User: A phenylalanine on a loop stands out in this site on a dirigent protein from grasses (Poaceae). How does my 89-residue minibinder sit against it?

Target: MASSSTSSPLPALLLLVLLAASSAAGEDVAAAGGRDKLTRIRVYMHERFAGANATALAVVPSPLGANEAFGRVAVLDDELRDGPDRASSALIGRFQGVVAGTSLPGTAPPASFQSAISLVFTAGEHAGSTLSMVGPVLGFAGAIERPLVGGTGAFRMARGYCVMTAAAAASTAVSVVFETDLFVLLHKP

Starting binder: NEEVFAMVGAIADSDDEDDTPDIKKQQKAFKKALDAYKSGKMSLKDAAQIFIDAQKAVKDELANSSIFFMLYKYLKQMYKEAKAAEKAA

A model of the two together, with the target as the first chain:
Amino acid sequence: MASSSTSSPLPALLLLVLLAASSAAGEDVAAAGGRDKLTRIRVYMHERFAGANATALAVVPSPLGANEAFGRVAVLDDELRDGPDRASSALIGRFQGVVAGTSLPGTAPPASFQSAISLVFTAGEHAGSTLSMVGPVLGFAGAIERPLVGGTGAFRMARGYCVMTAAAAASTAVSVVFETDLFVLLHKP
Amino acid sequence: NEEVFAMVGAIADSDDEDDTPDIKKQQKAFKKALDAYKSGKMSLKDAAQIFIDAQKAVKDELANSSIFFMLYKYLKQMYKEAKAAEKAA
């Protein structure tokens, strides 16, 4: 990476072990500097791309070519489960919405999709409530962060963020599983 | 690049009831090239080109997958960077 912005190295980020998510339990993560509670909810998103049980459907192809993402639109009705193995996990909700390709070829970052997603809980502690997520998918070579901009039911007026990480060991050529952390900030009256 | 290699390896080693013959060819191409690269028998540039070609061959089967398009774009970036590194050497 010698070129750069007059070449500063990638200094401290290389050597620090960030303690971002050292809490292992599904308990609340304390919000920095505030009275509001930041609750962590761990779920697993399962998406299937092929076969009779596909959960994703491309509805607009890219006008720039078959291998291009810009201008492509797909709709999703993915499963939310309590574990990464579909056979042994319970269905607890749906990850529903749209994604659209928003990066022109040759621009940085290499891939960008914009998304508008509802996380709809159908079973478990949060059944009957939804969270709304709007924002960019900036590749999958690391954690994908998107804001939570509201919700319904138990999540009315919620804010927060979602971090999704591909679980490569649970994924196949025609399906992907994302480990999904929802950090939900609820204001208590 | 570790997350990209992890996904390529997971695809290569996976078995799904919905895998088509063309997807199985992709898996074999991924595995062969990944193994050759990790053993030092193939350059990163050449391995990335094989991954790219294998992904292109299954575009119709995976047209519903946003992950397909993301992986494909990352593989192209890997190739470009590997090619530039070889020319700079």

Advisor: That is target F140, touched by binder M7 in helix 1 and M70, L71 and Y74 in helix 4. Two binder loops reach target R48, F49 and R72. All structures and effects here are computed predictions, and real binding may differ. Each step is compared with the parent sequence, the best design up to that point.

User: I only have budget for improvements. Does N to V at position 64 qualify? This binder loop asparagine hydrogen-bonds to the backbone of target F49 and A58 and touches A56 and L57.

Advisor: It doesn't; predicted binding goes down sharply. Valine makes backbone hydrogen bonds to target F49 and R72, but the A58 bond disappears and the binder shifts. Asparagine's side-chain amide probably anchors this loop.

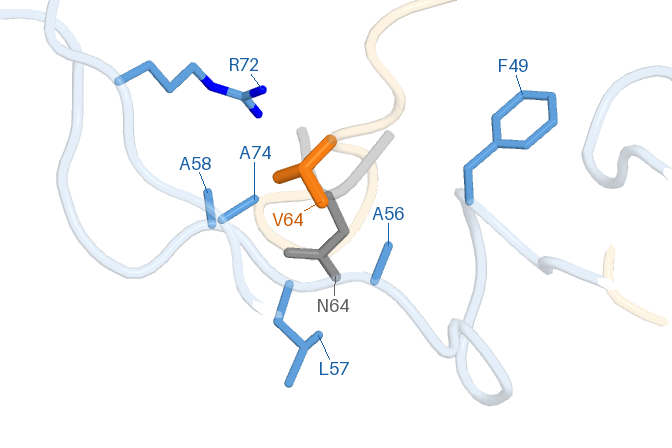
N to V at position 64, with the old side chain gray, the new one orange, and target residues including F49, A58 and R72 blue. The close-ups each come from a single predicted structure, whose polar contacts are dashed; the text counts only contacts that most of the models share.

User: Say we engineer in D to Q at position 16. This loop aspartate forms a salt bridge with target R48, hydrogen-bonds to T172 and touches V174. Gain, loss or no real change?

Advisor: A predicted loss. Glutamine only rests against target T172, and the binder moves. Being neutral and longer, it seems unable to replace either polar link.

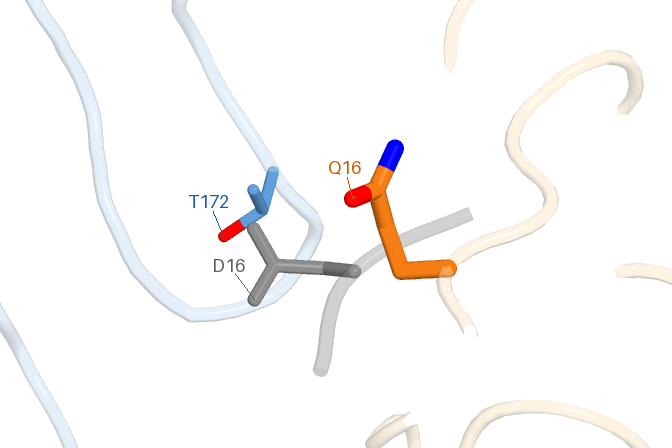
D to Q at position 16 beside target T172, with the old binder overlaid on the new pose.

User: Determine whether binding rises after L to K at position 71. This helix 4 leucine lies against target F140.

Advisor: No, it is predicted to fall steeply. No reliable bound arrangement emerges, so the new contacts are unknown. A charge is plausibly costly where leucine covers an aromatic ring.

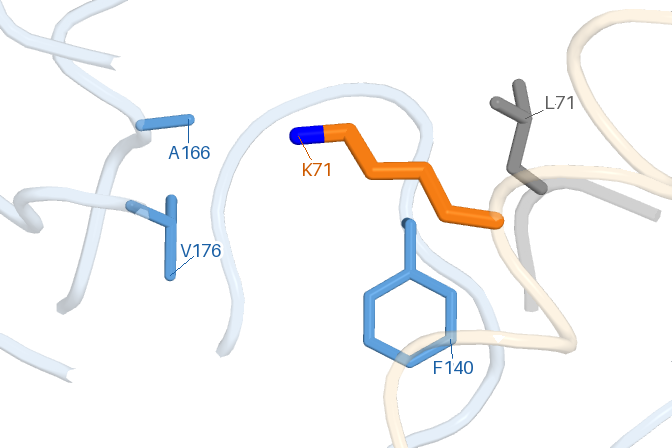
L to K at position 71, with target F140, A166 and V176.

User: Should I prioritize D to L at position 16, replacing the aspartate that links to target R48 and T172?

Advisor: No, deprioritize it; modelled binding falls a long way. Leucine touches only target A173, and binder D18 loses its own salt bridge to target R48. A hydrophobic residue here appears to unsettle the wider acidic loop.

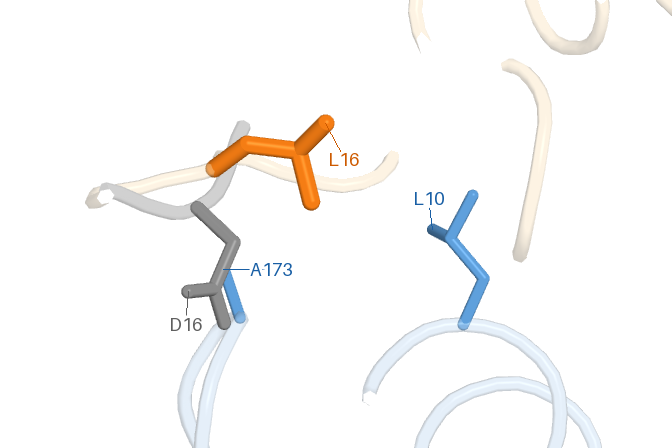
D to L at position 16, with target L10 and A173 and the old binder overlaid on the new pose.

User: Does S to N at position 14 qualify for my budget? In that same loop, serine touches target T172 and hydrogen-bonds to the A173 backbone.

Advisor: It doesn't; expected binding goes down. Asparagine still touches T172 but lacks the hydrogen bond, and binder D16 lets go of target R48 and T172. The small hydroxyl may position the loop for its neighbors.

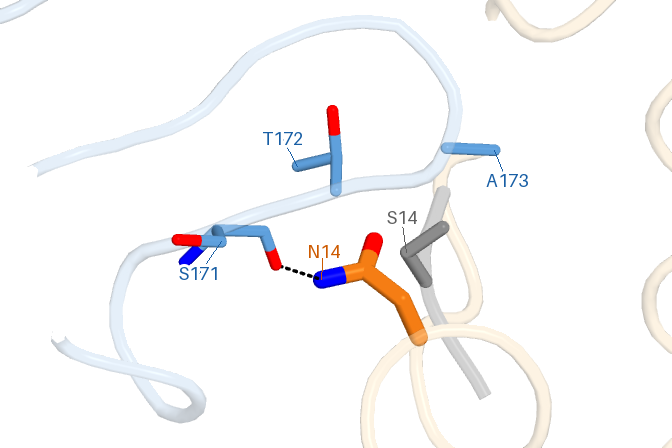
S to N at position 14, with target S171, T172 and A173.

User: Say we put in M to R at position 70. This helix 4 methionine sits among target F113, V137, G139 and F140. Gain, loss or neither?

Advisor: A large predicted loss, with no dependable placement of the binder. That hydrophobic pocket probably suits a flexible nonpolar chain and offers little to offset burying a charge.

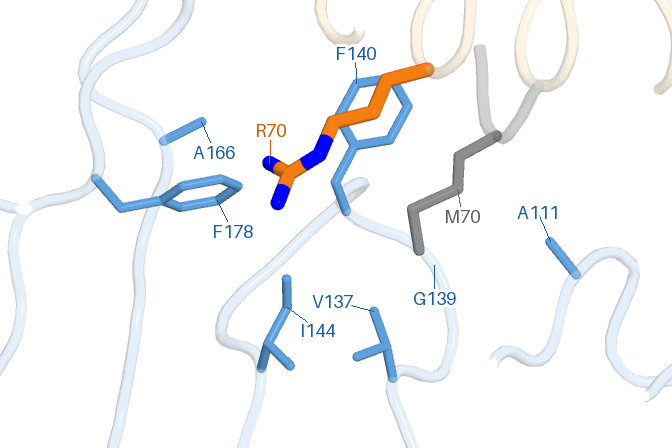
M to R at position 70, overlaid on the earlier design's pose, with target V137, G139, F140 and F178.

User: Determine whether binding rises after M to I at position 7, where helix 1 meets target F140.

Advisor: No, it stays about flat in the prediction. Isoleucine also reaches F140, so either nonpolar residue seems to serve. Binder K73 and Y74 pick up target T107 and P109, respectively, while binder A10 leaves target A168. The swap is not kept.

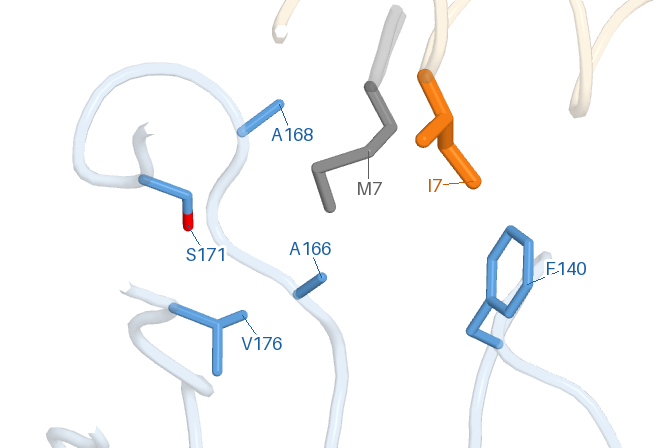
M to I at position 7, with target F140, A168 and S171.

User: Should I prioritize F to I at position 69? This helix 4 ring lies along target N67, E68, A69 and R72.

Advisor: Yes, prioritize it; predicted binding rises. Isoleucine retains target N67 and R72 and reaches F113. The compact branched chain may fit the edge of the hydrophobic patch better. This swap enters the parent sequence.

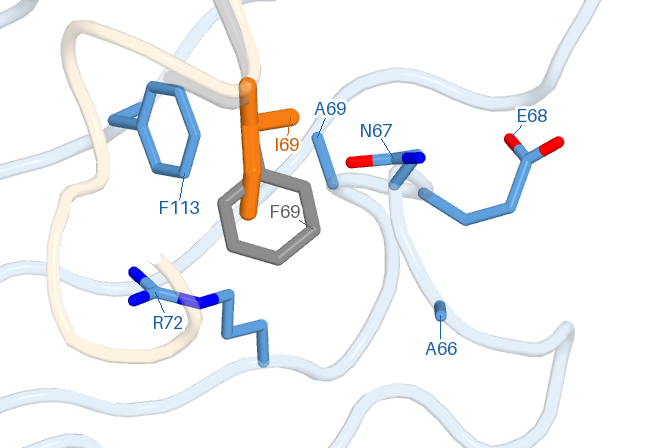
F to I at position 69, with target N67, E68, R72 and F113.

User: Does S to M at position 65 earn a place in my budget? This loop serine touches target F49.

Advisor: It doesn't; computed binding drops greatly. Methionine adds target A56, but binder A63 loses its backbone hydrogen bond to target R72, and binder N64 no longer nestles against target F49. The extra bulk likely distorts the loop.

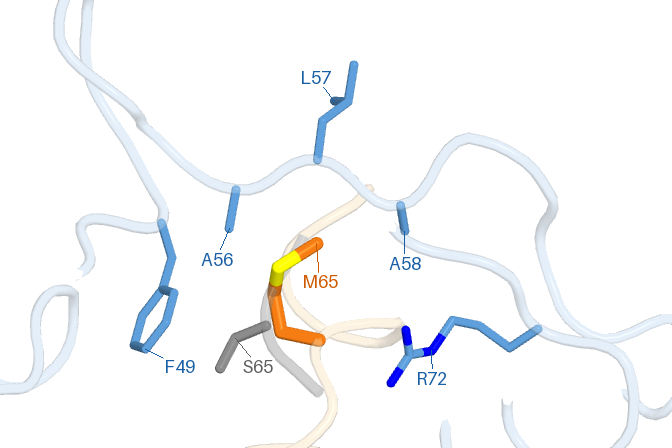
S to M at position 65, with target F49, A56 and R72.

User: Say we introduce V to E at position 4, a helix 1 residue with no consistent target contact. Gain, loss or no real change?

Advisor: A heavy predicted loss, and the binder's placement becomes uncertain. Interface contacts don't explain it. Glutamate might disturb the binder's own fold, but that is conjecture.

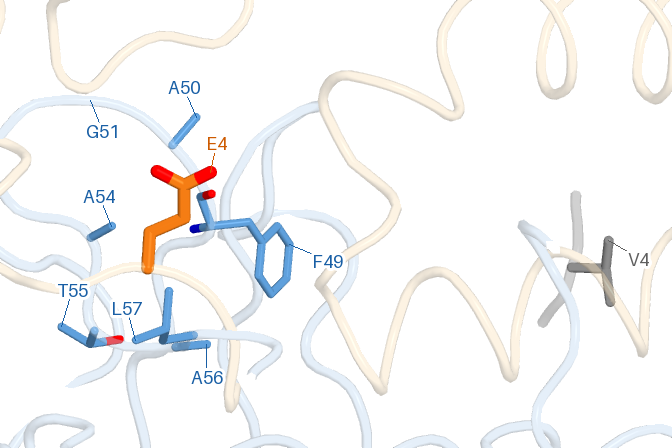
V to E at position 4, overlaid on the earlier design's pose, with target F49, A50, A56 and L57.

User: Determine whether binding rises after Q to K at position 77. This helix 4 glutamine has no lasting contact with the target.

Advisor: No, modelled binding stays essentially flat. Lysine reaches target P110, apparently too peripheral a contact to matter. The parent sequence keeps glutamine.

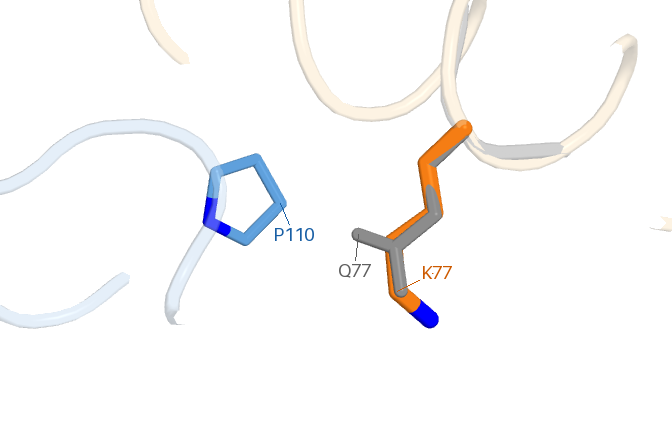
Q to K at position 77, with target P110.

User: Should I prioritize N to I at position 64? That is the asparagine bonded to the backbone of target F49 and A58.

Advisor: No, deprioritize it; predicted binding falls sharply. Isoleucine keeps only the backbone hydrogen bond to target R72, and the binder repositions. As with valine, a branched nonpolar chain seems a poor substitute for the amide.

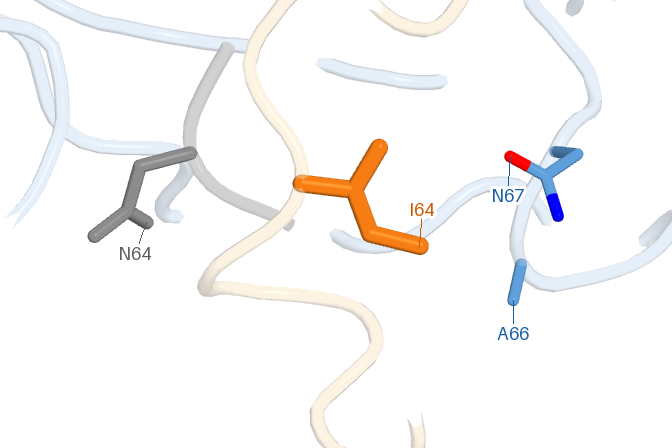
N to I at position 64, with target A66 and N67 and the old binder overlaid on the new pose.

User: Does S to L at position 65 qualify, replacing the serine next to target F49?

Advisor: It doesn't; expected binding goes down, though less than with methionine. Leucine touches target F49, A56 and L57, but binder A63 again loses target R72, and binder K59 loses target A66. Both larger residues gain contacts at their neighbors' expense, suggesting this position needs to stay small.

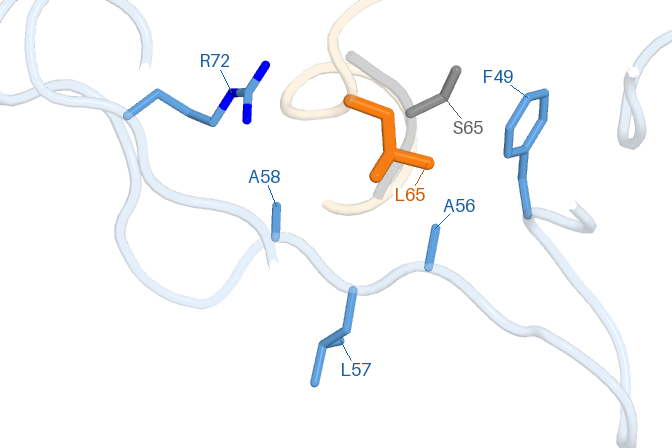
S to L at position 65, with target F49, A56, L57 and R72.

User: Say we engineer in D to Y at position 16, where aspartate pairs with target R48 and T172. Gain, loss or neither?

Advisor: A large computed loss. Tyrosine touches only target V174. Glutamine, leucine and tyrosine all forfeit the salt bridge and hydrogen bond, which points to a need for the short, charged side chain.

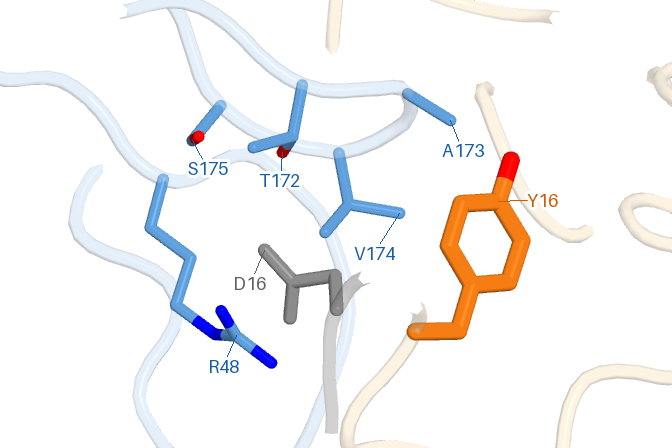
D to Y at position 16, with target R48, T172 and V174.

User: Determine whether binding rises after K to D at position 73. In the parent sequence, this helix 4 lysine forms a salt bridge with target E68 and touches P110 and A111.

Advisor: Yes, it is predicted to rise. Aspartate gives up E68, stays against P110 and A111, and hydrogen-bonds to the A111 backbone. Binder M7 also gains target A168 and S171, and binder Q27 gains target A173. A short link to the backbone may be worth more than a flexible salt bridge. The parent sequence takes this swap.

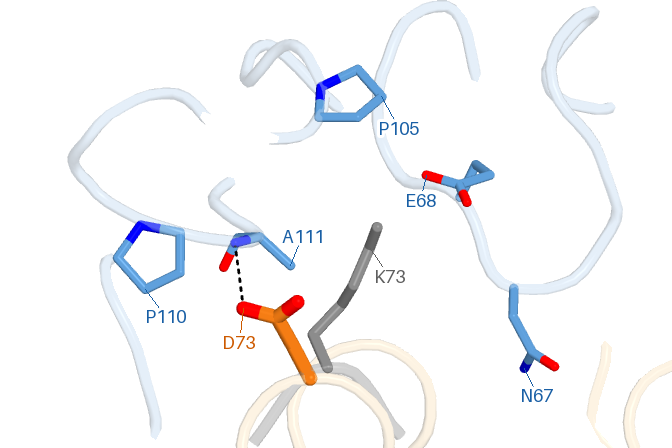
K to D at position 73, with target E68, P110 and A111.

User: Should I prioritize K to R at position 59? This helix 3 lysine leans on target A66 and N67.

Advisor: No particular reason; predicted binding is about unchanged. Arginine keeps only N67, and small gains and losses elsewhere seem to cancel. Lysine stays.

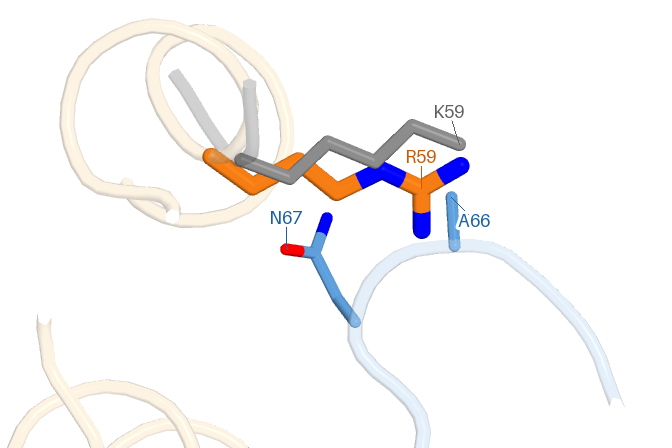
K to R at position 59, with target A66 and N67.

User: Which design comes out best overall?

Advisor: The one carrying F to I at position 69 and K to D at position 73. Its interface is confidently modelled, and it is predicted to bind far better than the start.

Its sequence: NEEVFAMVGAIADSDDEDDTPDIKKQQKAFKKALDAYKSGKMSLKDAAQIFIDAQKAVKDELANSSIFIMLYDYLKQMYKEAKAAEKAA

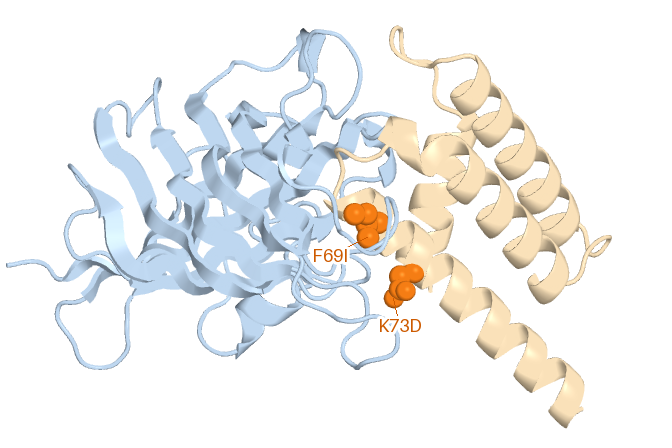
The final complex, with the target pale blue, the binder pale orange and the side chains changed at positions 69 and 73 as orange spheres.

User: So what does this target want from a binder?

Advisor: The predictions favor a nonpolar center, with binder I67, M70 and L71 around target F140, and binder I69 reaching target F113. Methionine and isoleucine serve about equally at binder position 7.

Around that center, they favor short polar side chains. Binder S14, N64 and D73 hydrogen-bond to the target backbone at A173, A58 and A111, respectively, while acidic binder D16 and D18 pair with target R48.

They argue against positive charge at binder positions 70 and 71, branched nonpolar residues at 64, larger residues at 14 and 65, loss of the acid at 16, and glutamate at 4. An added contact appears to be worth little if it costs the neighboring loop its hydrogen bonds.